The target is the twitching motility protein PilT from Eubacteriales, possibly just one domain of it.

Target sequence: MIRIILDKEGTGKTKRLIEQANRAALEDGGDIVYIDDNKHHMYELNYKIRFIDTSDFVINDFCVFHGFICGIISENFDISQIYIDDIFKIVKDTMDSFDNFLKDIDDLSKRFNITFTLTLNGDPNTAPEFLKKYVLI

Starting minibinder: GIYADRLLEQMEVLRKYYEKKGGDPEIMKDLEELIERAKEAAKRGASEETLDKFQAELNEIIKRIQ

Co-folded model of the target and the binder:
């Protein structure tokens, strides 16, 4: 399942993502991964959550980021949830490439039984049509 | 272990952030004392129960900062 927190910048999306990740760490039986491009929010996350700071790596497009996620999954079969904060801050790429990326991680979600939750800056009233096939929260 | 290392990194990230903000000396002292206790426990192979207690103490400090 792919869940997307879509709202304008500064509306508390990161706080909502952190709260959901922390709840999952307490209630979910699998391993929880949280991906961000810096460590500013790391102290707000439960120590059982695997925090991944992407700033240590070159991630030029969504194709590379998909491979990065595949690497994370291949190392740990017990991952049940992956949280991704501010997707376009992590990856500077096009909206068309993002549509394809969502299809790719939707396949990973089904194959490995992983729930992805990500934040996206945008106006929920003018959301691109391709986002409507996912769980907007 | 890996969990103790993650918790200590969380504590250090908070300490650095709050220090840059010109943090309250009393809260900074409590945080530094917590970090030292967590380091000692990590040397002895802290249990998950012990790490959960340190996490709860860290969460209380975070509330005082916010």
């Amino acid at each position: 399942m792919i869940r997307i927190i879509l709202d304008k910048e500064g509306t508390g999306k990161t706080k909502r993502l952190i709260e959901q990740a922390n709840r999952a760490a307490l209630e979910d039986g699998g391993d929880i991964v949280y991906i961000d491009d810096n460590k500013h929010h790391m102290y707000e996350l439960n120590y059982k959550i695997r925090f991944i700071d992407t700033s240590d790596f070159v991630i030029n497009d969504f194709c590379v980021f998909h491979g990065f996620i595949c690497g994370i999954i291949s190392e740990n079969f017990d991952i049940s949830q992956i949280y991704i904060d501010d997707i376009f801050k992590i990856v500077k790429d096009t909206m068309d490439s993002f549509d394809n990326f969502l299809k790719d991680i939707d396949d990973l979600s089904k194959r490995f039984n992983i729930t992805f939750t990500l934040t996206l800056n945008g106006d929920p009233n003018t959301a691109p049509e391709f986002l409507k096939k996912y769980v907007l929260i | 272990g890996i969990y103790a290392d993650r918790l200590l990194e969380q504590m250090e990230v908070l300490r650095k952030y709050y220090e840059k903000k010109g943090g309250d000396p009393e809260i900074m002292k409590d945080l530094e004392e917590l970090i030292e206790r967590a380091k000692e426990a990590a040397k002895r192979g802290a249990s998950e129960e012990t790490l959960d207690k340190f996490q709860a103490e860290l969460n209380e400090i975070i509330k005082r900062i916010q």

All structures and outcomes here were computed, and none was measured in a lab.

## Design 1: Q10R

Binder Q10, in helix 1, lay against target M42, Y43 and Y47 and hydrogen-bonded to the backbone of Y43, L45 and Y47. Q10R gave a better predicted binder and became the running best. Arginine kept the M42 and Y43 contacts and bonded to the backbone of L45, N46 and I49, while binder Q55 picked up target N46. Its long reach and multiple donors probably suited this loop's carbonyls.

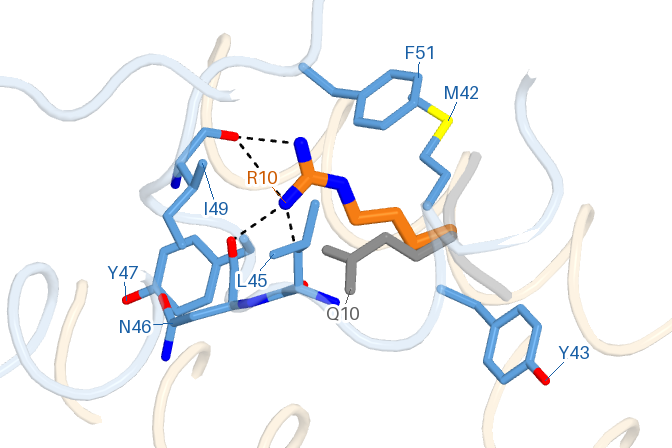
Q10R near target M42, Y43, L45, N46, Y47 and I49, with the old side chain gray, the new one orange and target residues blue. Only one of the repeated predictions is pictured each time, with dashes for its possible hydrogen bonds; the discussion ignores those that don't recur across predictions.

## Design 2: E48R+Q55I

In binder helix 3, E48 formed a salt bridge with target K48 and a backbone hydrogen bond to Y47. Binder Q55 touched N46 and Y47 and bonded to the Y47 backbone. With E48R+Q55I, the modelled interaction got far weaker, and the binder could not be placed reliably. Charge repulsion and the loss of a polar side chain were both plausible causes.

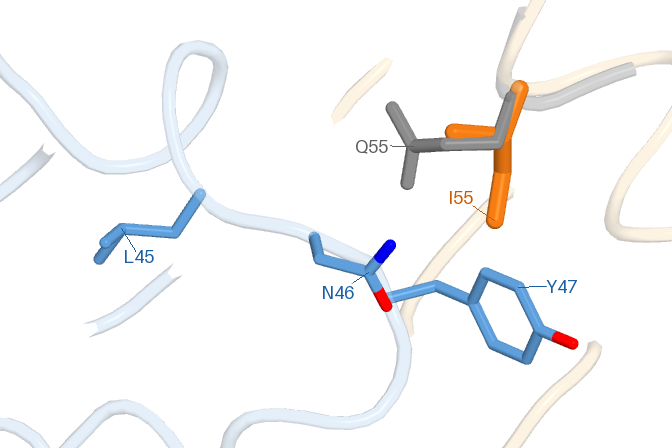
Q55I laid onto the earlier pose, beside target L45, N46 and Y47.

## Design 3: L14V

L14V shortened a helix 1 side chain that rested on target Y43. This was a much poorer predicted binder, with no trustworthy binding position. Valine may have been too short to cover the ring, and it is also less comfortable in a helix.

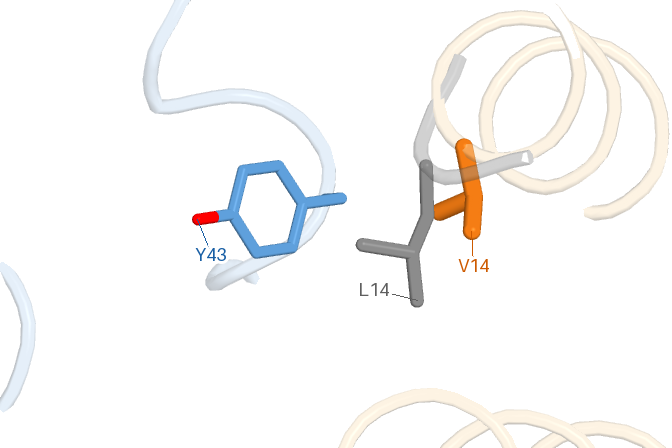
L14V beside target Y43.

## Design 4: R10V+I62V

R10V+I62V replaced the binder's loop-binding arginine and trimmed an isoleucine touching target Y43. The modelled interaction weakened. The binder sat differently, with V10 against target C70, S74, F77 and F112, and V62 against G67. Losing the arginine's hydrogen bonds could have released it from the original site, although I62V may have contributed.

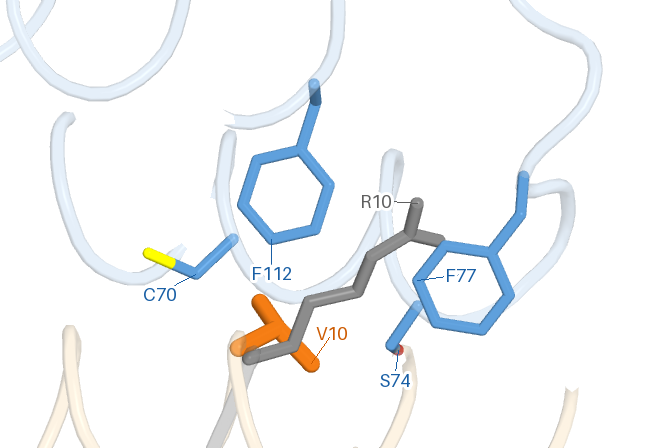
R10V near target C70, S74, F77 and F112, with the old binder laid onto the new pose.

## Design 5: E48L+L51W

Binder E48 paired with target K48, and binder L51 leaned on Y47. E48L+L51W made a poorer predicted binder. The backbone bond from position 48 survived and tryptophan still met Y47, but the salt bridge was gone. Either that loss or the ring's bulk could have been responsible.

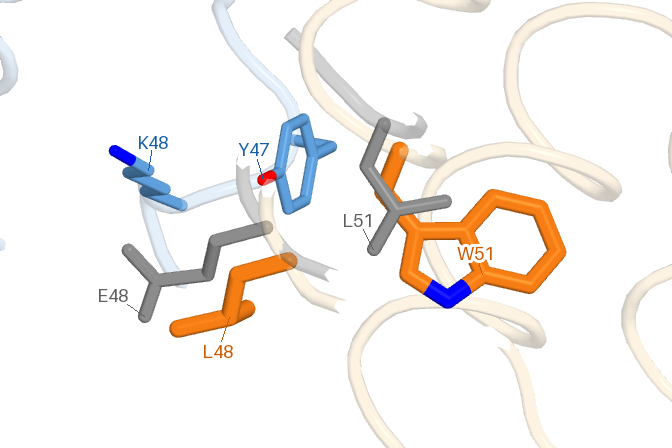
E48L+L51W beside target Y47 and K48.

## Design 6: Y3Q+V13R

Y3Q+V13R changed binder Y3, which contacted target Y47 and K48, and V13, which only grazed K39, M42 and Y43. The modelled interaction got weaker. Q3 retained just Y47, R13 reached K39 and M42, and binder R6 lost its bond to the K48 backbone. Removing a ring or putting a positive charge beside K39 might each have hurt.

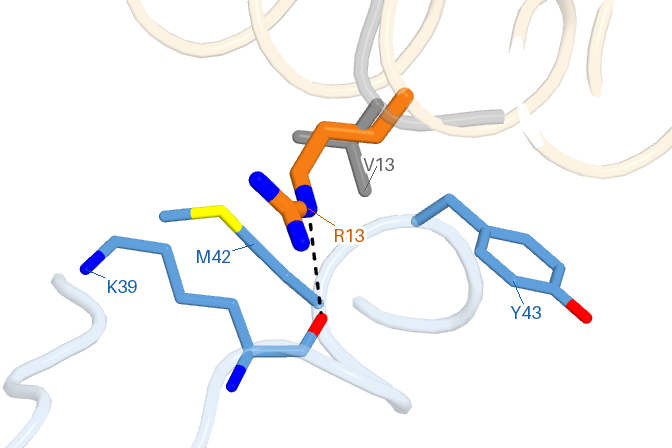
V13R beside target K39, M42 and Y43.

## Design 7: R6E+L14F

Binder R6 bonded to the target K48 backbone and lay against R50 despite their like charges, while L14 covered Y43. R6E+L14F was a far poorer predicted binder. E6 touched Y47 instead, F14 stayed on Y43, and several nearby contacts shifted. Removing the like-charge pairing apparently could not offset the lost hydrogen bond, the larger residue at 14, or both.

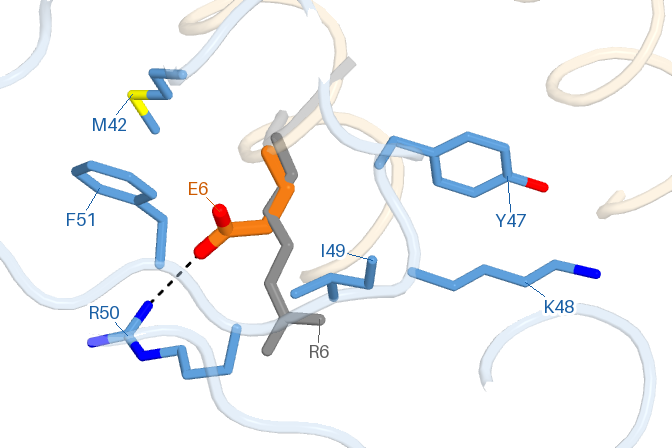
R6E near target M42, Y47, K48, I49, R50 and F51.

## Design 8: Y3F

Y3F removed the hydroxyl from the binder ring lying against target Y47 and K48. Predicted binding was essentially unchanged, and the running best stayed as it was. Phenylalanine kept the same contacts, suggesting that the hydroxyl added little.

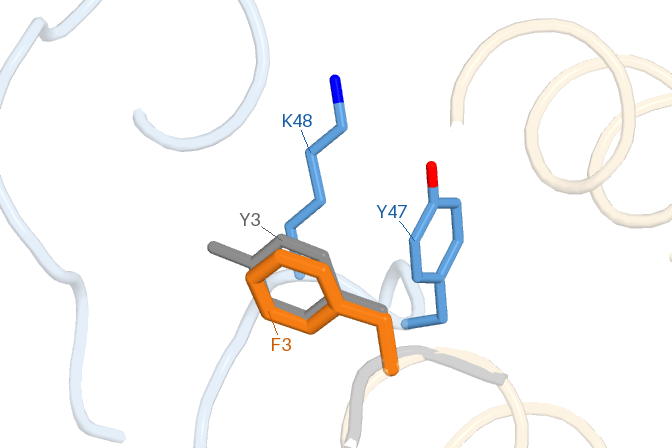
Y3F beside target Y47 and K48.

## Design 9: L14R

L14R put a charged residue where the binder's leucine met target Y43. The modelled interaction became much weaker. Arginine only brushed Y43 and E44, and binder R6 lost its contacts with K48 and R50. Together with L14V, this suggested a need for a hydrophobic group of about leucine's shape.

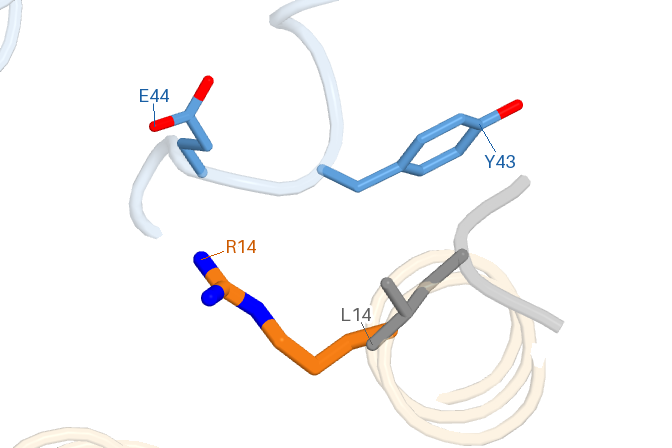
L14R beside target Y43 and E44.

## Design 10: V13A+E48Q

V13A+E48Q shrank the binder valine skimming target K39, M42 and Y43 and neutralized the glutamate paired with K48. The modelled interaction held about steady, and neither mutation was kept. A13 made only faint contact, while Q48 retained the backbone bond to Y47. The salt bridge therefore looked dispensable, unless the two changes offset each other.

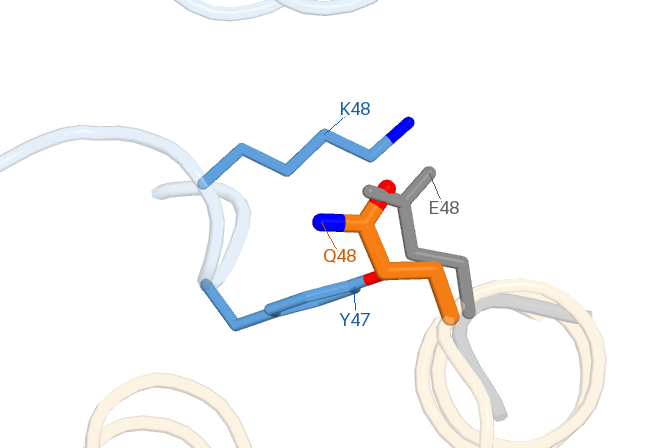
E48Q beside target Y47 and K48.

## Design 11: E9N

Binder E9 lay along target M42. Shortening it with E9N produced a poorer predicted binder. Asparagine scarcely reached M42, although binder V13 gained contact there. Glutamate's longer stem probably covered the methionine better.

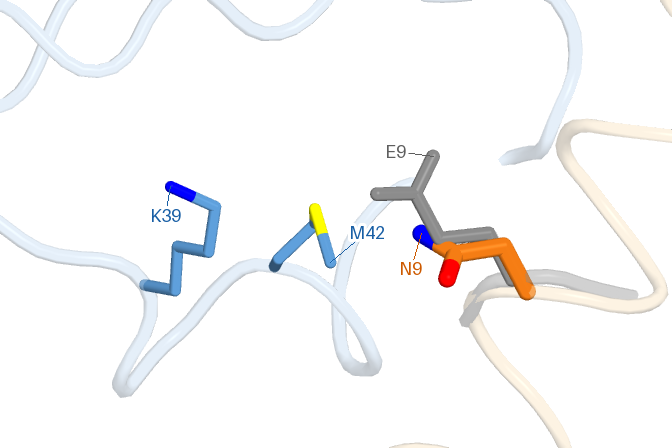
E9N beside target K39 and M42.

## Design 12: L51P

L51P placed proline in binder helix 3, where leucine contacted target Y47. The modelled interaction weakened. Proline still touched Y47, but binder E48 lost its backbone bond to that residue, and both E48 and D52 lost their salt bridges to target K48. Proline likely distorted this stretch of helix.

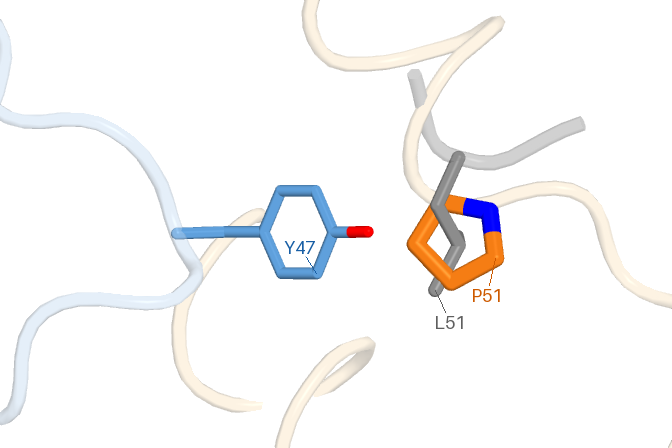
L51P beside target Y47.

## Design 13: L51A

L51A cut the same Y47-facing binder leucine back to a methyl group. The result was a poorer predicted binder. Alanine still met target Y47, and binder R6 gained contact and a backbone bond there. Since alanine suits helices, reduced coverage of the ring was the likelier cause.

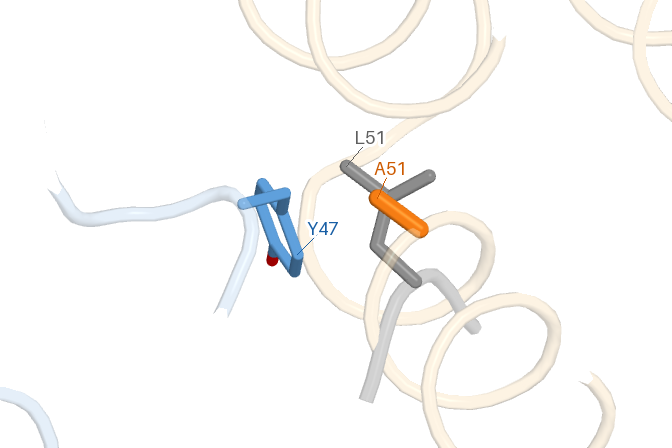
L51A beside target Y47.

## Design 14: Q55M

Binder Q55 touched target N46 and Y47 and hydrogen-bonded to the Y47 backbone. Q55M weakened the modelled interaction. Methionine kept both neighbors but lost the bond, and binder D52 lost its salt bridge to K48. The exposed loop backbone seemed to prefer a polar partner.

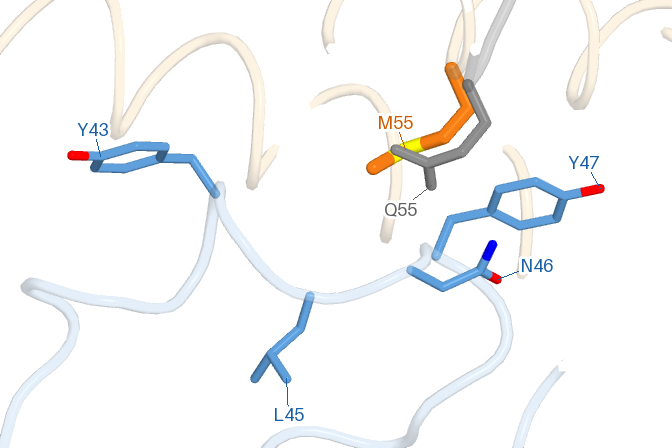
Q55M near target Y43, L45, N46 and Y47.

## Design 15: V13L

V13L lengthened the binder residue that fell just short of target K39, M42 and Y43. The modelled interaction got stronger, making this the running best. Leucine settled against K39 and M42, and binder R6 switched its backbone bond from K48 to Y47. The extra reach probably buried more nonpolar surface without adding a charge beside K39.

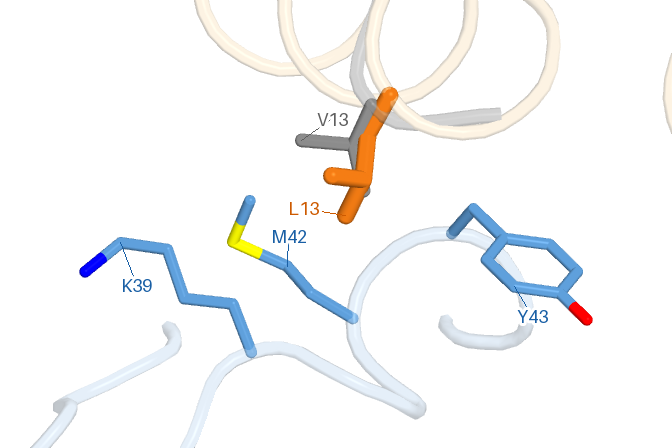
V13L beside target K39, M42 and Y43.

## Design 16: R6M

Binder R6 now bonded to the target Y47 backbone and still lay against R50. R6M gave a poorer predicted binder. Methionine only skimmed target residues Y47 through R50, and binder R10 lost its bond to N46. Arginine's hydrogen bonding appeared to be worth more than any repulsion from R50.

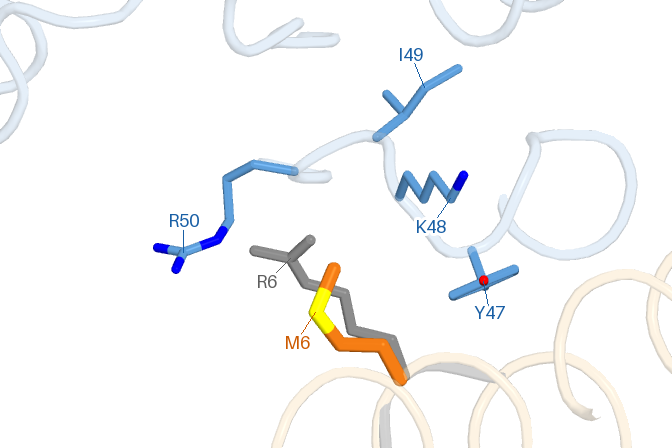
R6M beside target Y47, K48, I49 and R50.

## Design 17: Y17L+L58H

Binder Y17 contacted target H40 and Y43, whereas L58 in helix 3 hardly reached Y43. Y17L+L58H was a better predicted binder and took over as the running best. L17 kept Y43 but gave up H40, and H58 hydrogen-bonded to the Y43 backbone. That bond was a plausible source of the gain, but neither mutation was tried alone.

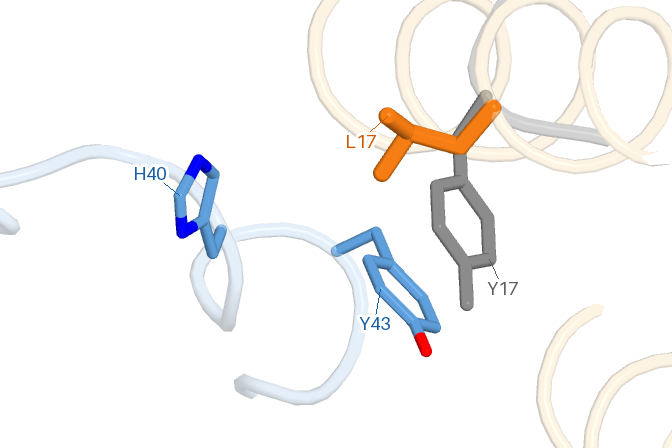
Y17L beside target H40 and Y43.

## Design 18: R10L

R10L replaced the binder arginine that touched target M42 and Y43 and bonded to the backbone of L45, N46 and I49. The modelled interaction got far weaker. Leucine contacted M42, Y43 and Y47 but made none of those bonds. The binder shifted, and its R6 and E48 lost their bonds to Y47, suggesting that R10 had held the surrounding interface in register.

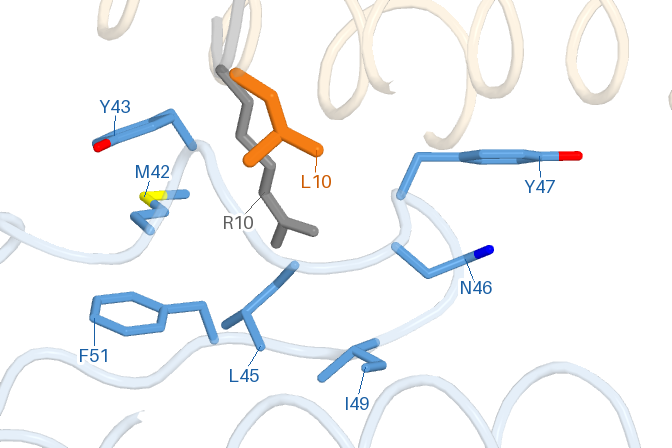
R10L near target M42, Y43, L45, N46, Y47 and I49.

## What the predictions favor

The best design carried Q10R+V13L+Y17L+L58H. It was a far better predicted binder than the starting design, with a confidently modelled interface.

Final sequence: GIYADRLLERMELLRKLYEKKGGDPEIMKDLEELIERAKEAAKRGASEETLDKFQAEHNEIIKRIQ

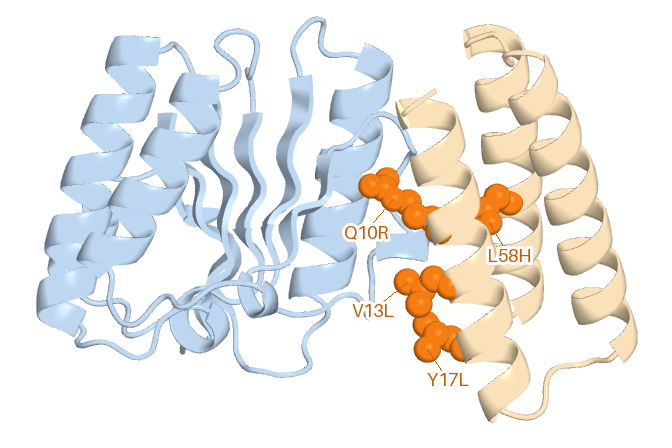
The final complex, with the target pale blue, the binder pale orange and the side chains that differ from the start as orange spheres.

The predictions favor hydrogen bonds to the target backbone from Y43 to I49, surrounded by nonpolar contact with M42, Y43 and Y47. On the binder, arginine at 10 is central, supported by arginine at 6 and glutamine at 55. Histidine at 58 adds another backbone bond, though its benefit was not separated from that of leucine at 17.

Around target M42 and Y43, the preferred binder residues are leucines at 13 and 14 and the long glutamate at 9, with I62 also touching Y43. Target Y47 is covered by binder L7, L51, D52 and either tyrosine or phenylalanine at 3. Binder E48 and D52 pair with target K48, although the E48 charge appears optional.

The changes to avoid are nonpolar replacements at binder positions 6, 10 and 55, valine or arginine at 14, asparagine at 9, and alanine or proline at 51. Positive charges facing target K39 or K48 are also suspect, but were only tried alongside other mutations.